The target was ribosomal protein L7Ae/L30e/S12e/Gadd45 from Halanaerobiales, possibly a single domain of it.

Target sequence: MINDNNNNKMLVGSKQTLKAIKNNEVKKIFLAEDIDQPLKFKILQAVKNNNIPIEIFASKNELGRVCGIDVSAATAALLK

Starting nanobody binder, numbered sequentially along the chain: EVQLVESGGGTVQPGGSLRLSCEVSGTAAILYFVGWDRQAPGKQRELVATIDRGGNQLYADSVKGRFAISRDKDKNTVYLEMNNLKPEDTAVYYCDVLFREGGNTIHHLSWGQGTQVTVSS

Computed backbone of the complex, before any changes:
């Protein structure tokens, strides 16, 4: 469980992010610009269909750092 | 404020071609993604094609090999070349952009009025 310390309500990872979007649980999406093209397409379509704000980071390494994890992250979601 | 104007729609026979244009005005912002959506009556809007600021292109499986997205060098106009059109391509086509104006927040700008594409036998 990432961000369980009262400072964040975030999911990290594309599978969990897409699921949360479908469940109308997402307030904002974070996306690394260098992610795989098929995943980028899925995330963009989900964001558009649900009118969710998006913030883009230059790389998976940068997004991982912002999420407070020791590994890279392709996408993350701020929960409602 | 950002403004989008779509044009280039029309009626063609199956196998025909059209070129859609999207003119983006009213901003000095960085355009991250520019794309085309379409919506047929009674269906959900679907993303058709997108091009990012690095020139990387993505397509829906249903249009791969038939549609080509491109971007003007001055970055104010995006085109969708549509070839070998099928009745299933009949829809209103909307231009879409993701852009940033100051700071790190990216705004999603959904569409203008759209342009009708009709493919009829």
């Amino acid at each position: 469980m990432i961000n369980d310390n009262n400072n964040n309500k975030m999911l990290v990872g594309s599978k969990q992010t897409l699921k949360a979007i479908k469940n109308n649980e997402v307030k904002k999406i974070f996306l690394a610009e260098d992610i795989d093209q098929p995943l980028k397409f899925k995330i963009l379509q989900a964001v558009k269909n649900n009118n969710i704000p998006i913030e883009i980071f230059a790389s998976k390494n940068e997004l991982g750092r912002v999420c407070g994890i020791d590994v890279s992250a392709a996408t993350a979601a701020l929960l409602k | 404020e950002v403004q989008l104007v779509e044009s280039g729609g029309g009626t063609v026979q199956p196998g025909g071609s059209l070129r859609l244009s999207c003119e983006v005005s009213g901003t000095a912002a960085i355009l991250y993604f520019v794309g085309w959506d379409r919506q047929a009556p009674g269906k959900q809007r679907e993303l058709v094609a997108t091009i990012d600021r690095g020139g990387n292109q993505l397509y829906a499986d249903s249009v791969k090999g038939r549609f080509a997205i491109s971007r003007d060098k001055d970055k104010n106009t995006v085109y969708l070349e549509m070839n070998n059109l099928k009745p299933e391509d009949t829809a209103v086509y909307y231009c879409d952009v993701l852009f940033r104006e100051g700071g790190n927040t990216i705004h999603h700008l959904s569409w203008g009025q759209g342009t009708q594409v009709t493919v009829s036998s």

All structures, and all judgments of whether a substitution strengthened, weakened or preserved binding, were computed rather than measured.

Adding R53N and D96F to the starting binder was predicted to weaken binding. R53 in CDR2 had formed a salt bridge with target E33, and D96 in CDR3 another with target K48. Neither replacement carried a charge, and the candidate could not be placed reliably on the target. Lost charge pairing was a plausible cause, and the starting binder remained the parent sequence.

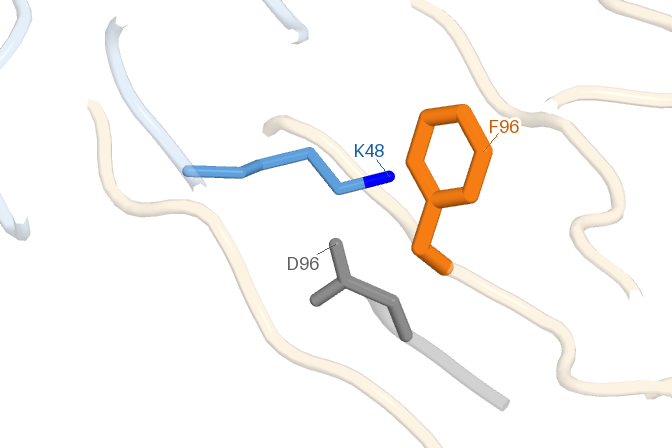
D96F is shown with target K48, with the old side chain gray, the new one orange and target residues blue. Each close-up shows one of several predicted models, with close polar atoms joined by dashes; the text follows the consensus of the predictions, so the two can differ.

With G54Y and T105R, predicted binding went up. Neither original residue had touched the target consistently. Y54 in CDR2 only grazed target E33, whereas R105 in CDR3 formed a salt bridge with target E55. The pose shifted, and binder H107 gained contact with target E55 and a hydrogen bond to the backbone of target I56. These interactions along the target's strand probably helped, although neither substitution was tested alone. Both entered the parent sequence.

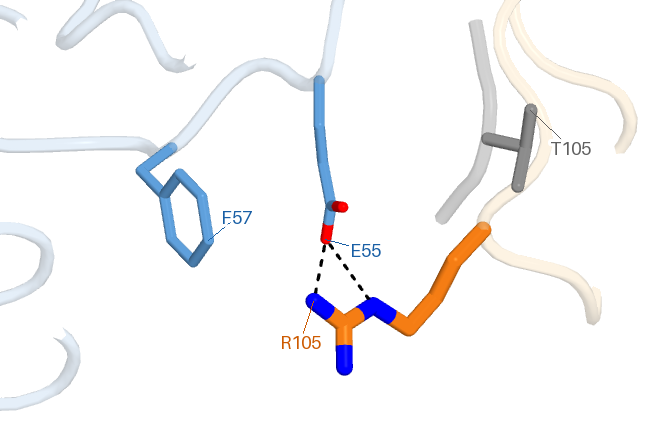
T105R is shown with target E55 and F57.

Versus this parent sequence, the candidate with Y32H and F33K in CDR1 was predicted to bind far more weakly. Y32 had rested against target E33 and I56, and F33 against target K40, L44 and I56. No reliable pose emerged. A lysine would be expected to fit poorly among hydrophobic side chains and beside target K40, but the pair did not separate the effects. It was dropped.

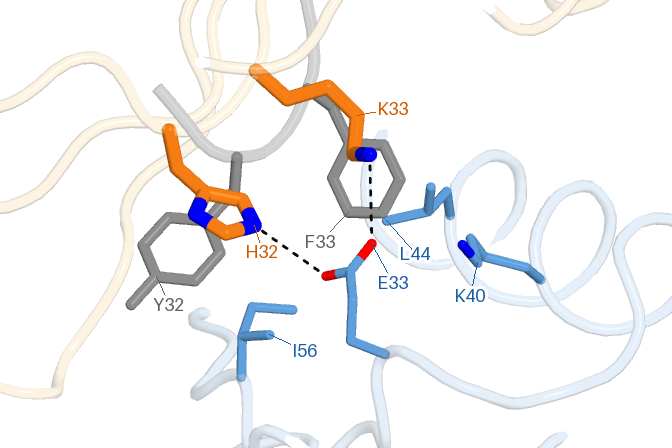
F33K and Y32H are shown with target E33, K40, L44 and I56.

Introducing L58D in CDR2 was expected to loosen binding. The leucine had lain against Q37, K40 and F41 on a target helix, and the aspartate kept Q37 and F41 but lost K40. A carboxylate was probably a poor partner for the aromatic ring of target F41. New contacts from binder D37, I106 and H107 did not compensate, and L58 was retained.

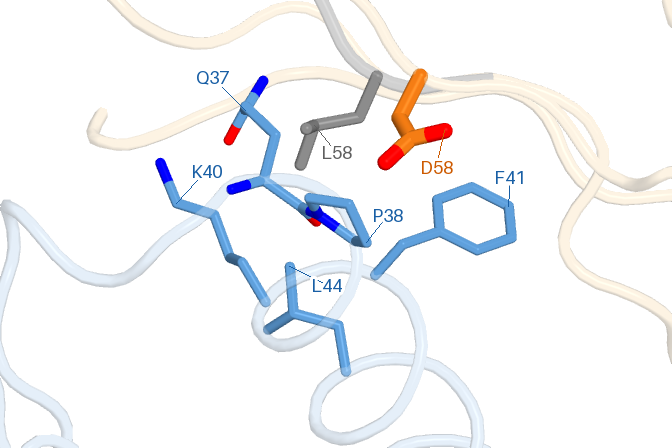
L58D is shown with target Q37, K40, F41 and L44.

Computed binding fell with F33Y. Of the phenylalanine's target partners, K40, L44 and I56, the tyrosine kept only L44, and binder L98 also lost contact with target I56. The added hydroxyl apparently disturbed a close hydrophobic fit, despite gains at binder R105 and H107. The substitution was discarded.

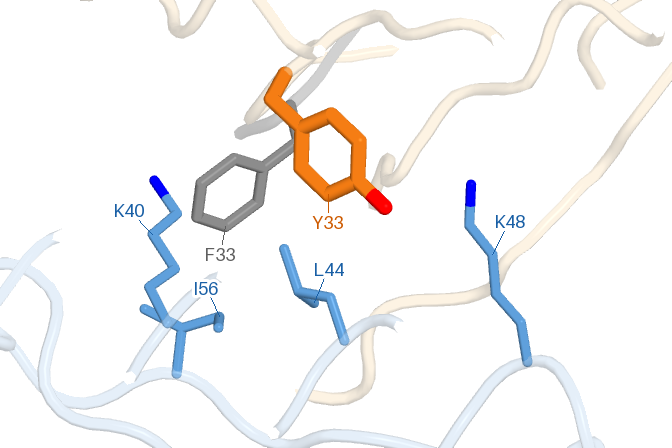
F33Y is shown with target K40, L44, K48 and I56.

Compared with the parent sequence, the Y54K and L58K candidate was a far weaker binder in the predictions. Y54 had only brushed target E33, while L58 had covered target Q37, K40 and F41. The complex could not be modelled with confidence. Replacing that leucine with a positive charge near target K40 was the likelier cause, though it was not isolated, and neither substitution was kept.

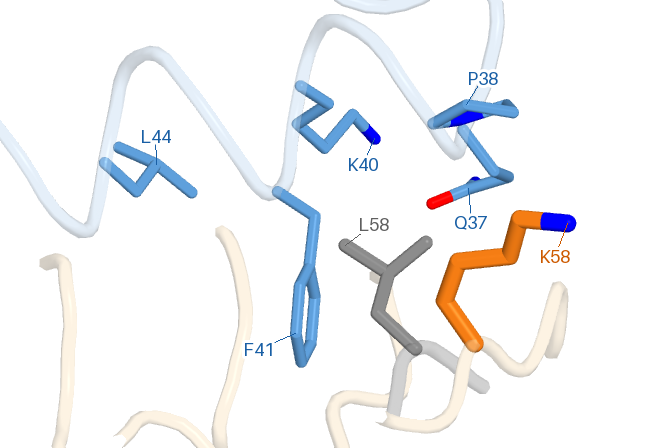
L58K is shown with target Q37, K40, F41 and L44.

Adding Y32N and H107V made little difference to predicted binding. N32 formed a hydrogen bond with target E33 and kept contact with target I56. V107 lost the histidine's contact with target E55 and its hydrogen bond to the target I56 backbone, but paired backbone to backbone with target I54. Binder R105 made a similar pairing with target I56, while binder L98 moved from target I54 and I56 to K48. Gains and losses may have cancelled, and the parent sequence stood.

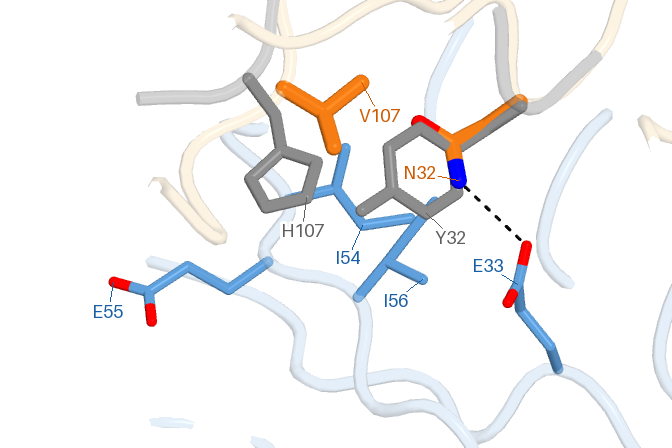
H107V and Y32N are shown with target E33, I54, E55 and I56.

With Y32H alone, modelled binding rose. The histidine kept the tyrosine's contacts with target E33 and I56 and added a hydrogen bond to E33, which plausibly explained the gain. The improvement came even though binder D52 and R53 lost their salt bridges to target K40 and E33, and D52 ended up near the like charge of E33. Y32H was carried forward, and its success pointed to F33K as the damaging member of the earlier pair.

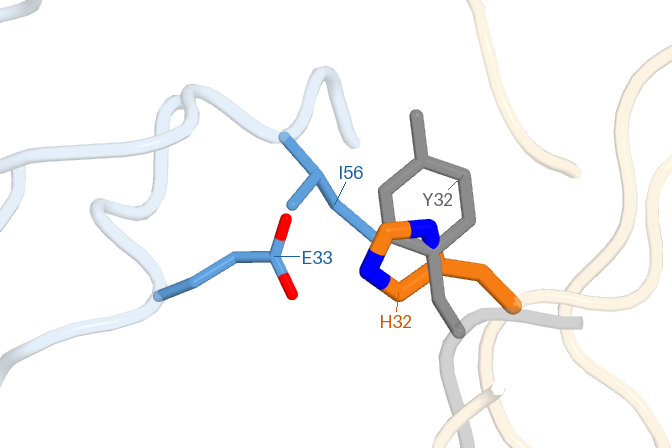
Y32H is shown with target E33 and I56.

Against the updated parent sequence, the L58N candidate was predicted to be a far weaker binder. The asparagine hydrogen-bonded to the backbone of target Q37 and still touched target F41, but it lost target K40. Binder F33 also lost target I56, among other rearrangements. Since a neutral amide fared badly as well as aspartate, the loss of hydrophobic surface seemed to matter more than charge. L58N was rejected.

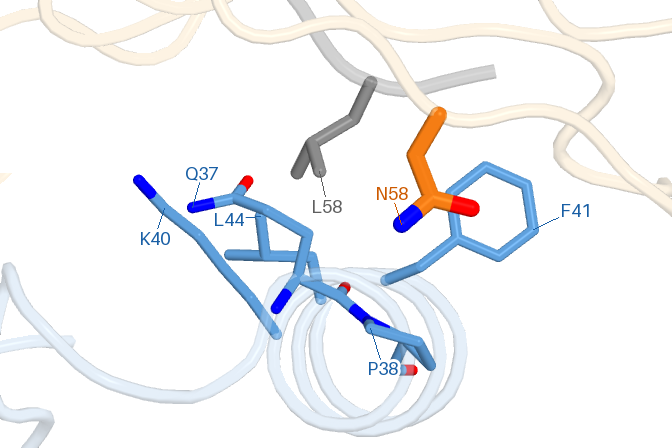
L58N is shown with target Q37, K40, F41 and L44.

Introducing I106T in CDR3 was expected to tighten binding. The isoleucine had contacted target K28, P53 and E55. The threonine gave up E55, kept the others and added a hydrogen bond to K28, while binder L98 regained target I54. A small hydroxyl-bearing side chain probably suited the neighboring lysine better than a purely hydrocarbon one. I106T joined the parent sequence.

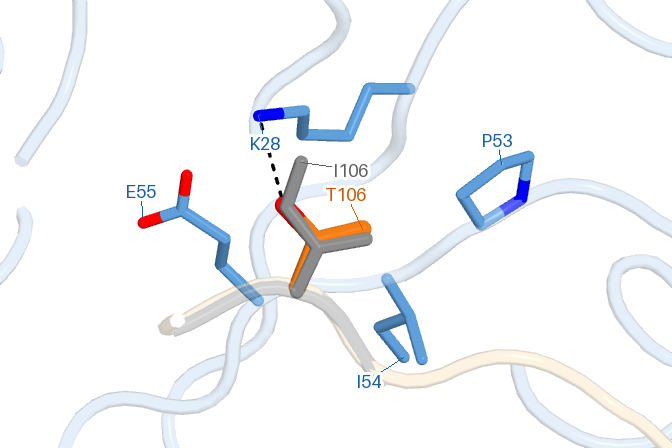
I106T is shown with target K28, P53, I54 and E55.

Predicted binding stayed about level with E101A and H108Y in CDR3. Position 101 made no persistent target contact as either residue, and the tyrosine at 108 rested on target P53 as the histidine had. The unchanged contacts were consistent with the outcome, and neither substitution was adopted.

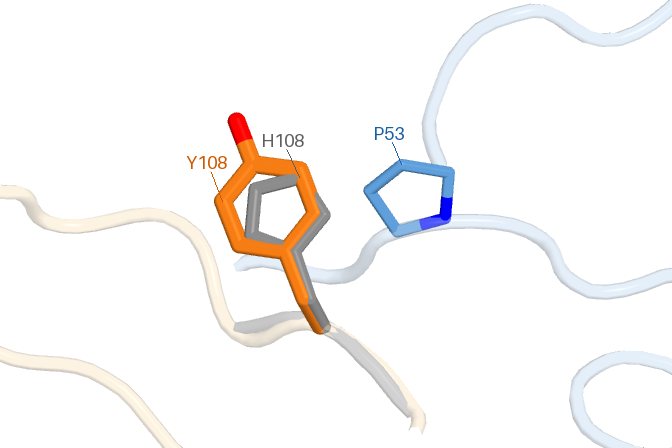
H108Y is shown with target P53.

Relative to the parent sequence, the F33L candidate was computed to bind far more weakly. The phenylalanine had sat against target L44 and I56, whereas the leucine made only glancing contact with target L44 and K48. Hydrophobicity alone was apparently insufficient without the ring's size and flat shape. Additional contacts from binder D37, L109 and W111 did not offset the loss, and F33 stayed.

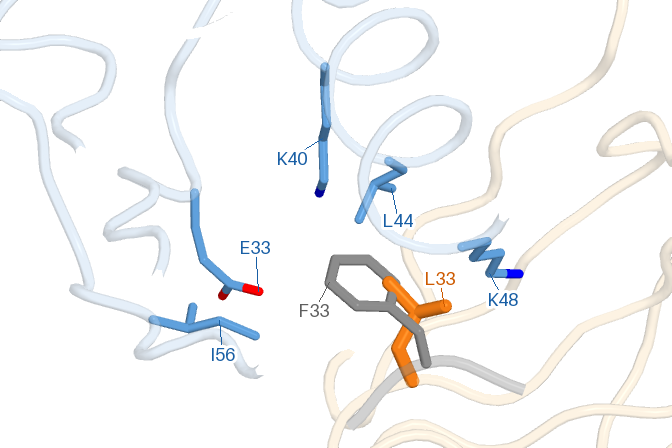
F33L is shown with target K40, L44, K48 and I56.

Adding L98I and H107Y in CDR3 was predicted to strengthen binding. I98 kept the leucine's contact with target I54 and also reached target K48. Y107 lost a histidine hydrogen bond to the backbone of target I54, but preserved the backbone pairing with that residue and the packing against target I54 and I56. Binder L109 and W111 gained target V47 and K48, respectively, although binder F33 lost target I56. Broader nonpolar contact may have produced the gain, which could not be assigned to either substitution. Both were carried forward.

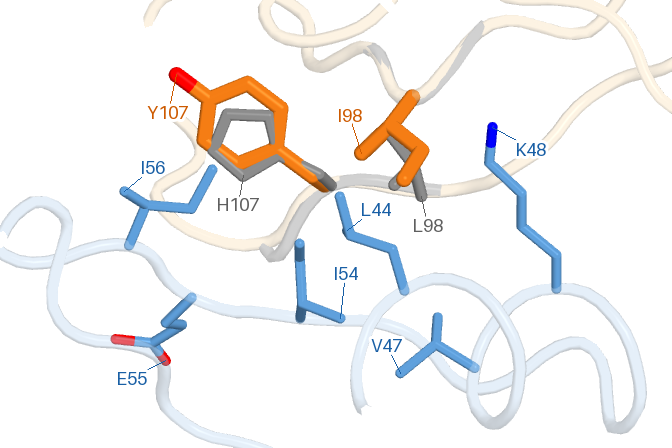
H107Y and L98I are shown with target V47, K48, I54 and I56.

With I98V, expected binding was essentially unchanged. The shorter valine only skimmed target K48 and I54, which the isoleucine had contacted fully. The contacts did not explain why this cost so little. I98 remained in the parent sequence.

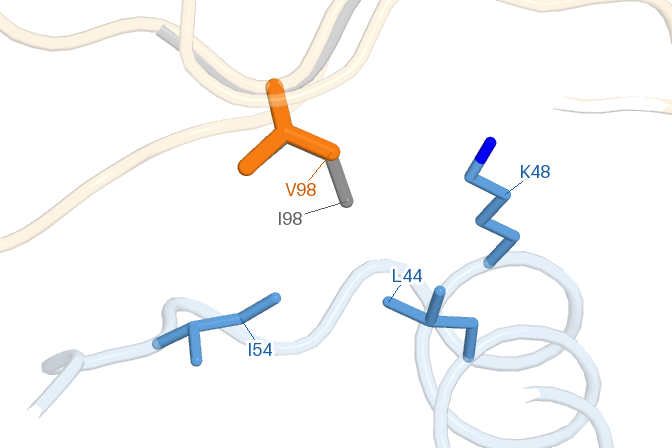
I98V is shown with target L44, K48 and I54.

Versus the parent sequence, the L58I candidate was predicted to bind about equally well. The isoleucine retained the leucine's contacts with target Q37, K40 and F41, and binder Q57 added a hydrogen bond to target Q37 involving the backbone. The site thus appeared to accept either branched hydrophobic side chain. With no clear gain, L58 was kept.

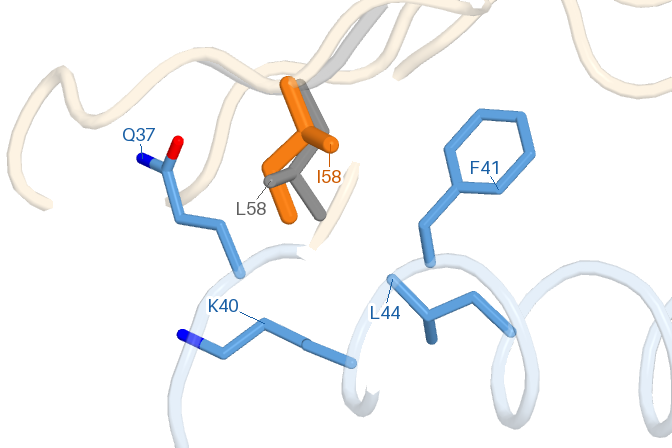
L58I is shown with target Q37, K40, F41 and L44.

Introducing F33H and L109P was expected to weaken binding. H33 hydrogen-bonded to target K40 and still touched target L44, but lost the phenylalanine's contact with target L31. P109 in CDR3 kept target K48 and N51 but lost target V47. Each substitution removed a hydrophobic contact, so either could have been responsible, and a restored salt bridge between binder D52 and target K40 did not rescue the candidate. Both were discarded.

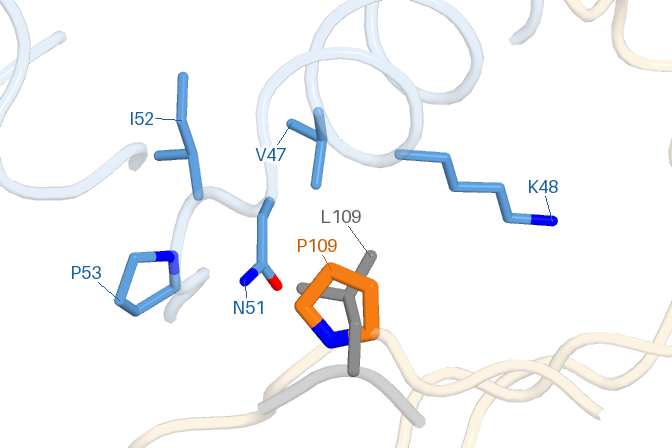
L109P is shown with target V47, K48, N51 and P53.

The best design carried Y32H, G54Y, L98I, T105R, I106T and H107Y. Its interface was modelled with confidence, and it was predicted to bind far better than the starting nanobody.

Final sequence: EVQLVESGGGTVQPGGSLRLSCEVSGTAAILHFVGWDRQAPGKQRELVATIDRYGNQLYADSVKGRFAISRDKDKNTVYLEMNNLKPEDTAVYYCDVIFREGGNRTYHLSWGQGTQVTVSS

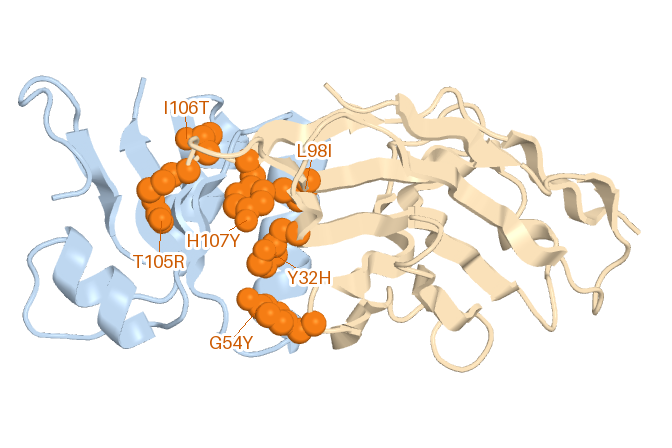
The final complex is shown with the target pale blue, the binder pale orange and side chains that differ from the start as orange spheres.

Overall, the predictions favored hydrophobic coverage of the target's helical face. This meant phenylalanine at binder position 33, against target L31, K40 and L44, and leucine or isoleucine at 58, against target Q37, K40 and F41. Binder L47, L109 and W111 extended the coverage along the helix, and isoleucine or valine served at 98, between target K48 and I54. Along the target's strand, the favored design paired the backbone of binder Y107 with target I54 and laid that residue against target I54 and I56.

Around this core, the predictions favored polar side chains matched to nearby target charges: histidine at binder 32 for target E33 and threonine at 106 for target K28. Aspartate at 96 and arginine at 105 paired with target K48 and E55, though their contributions were not isolated, and binder positions 101 and 108 appeared tolerant. The changes to avoid were polar or charged residues at binder 58 and any of the tested replacements for binder F33, even the conservative tyrosine and leucine.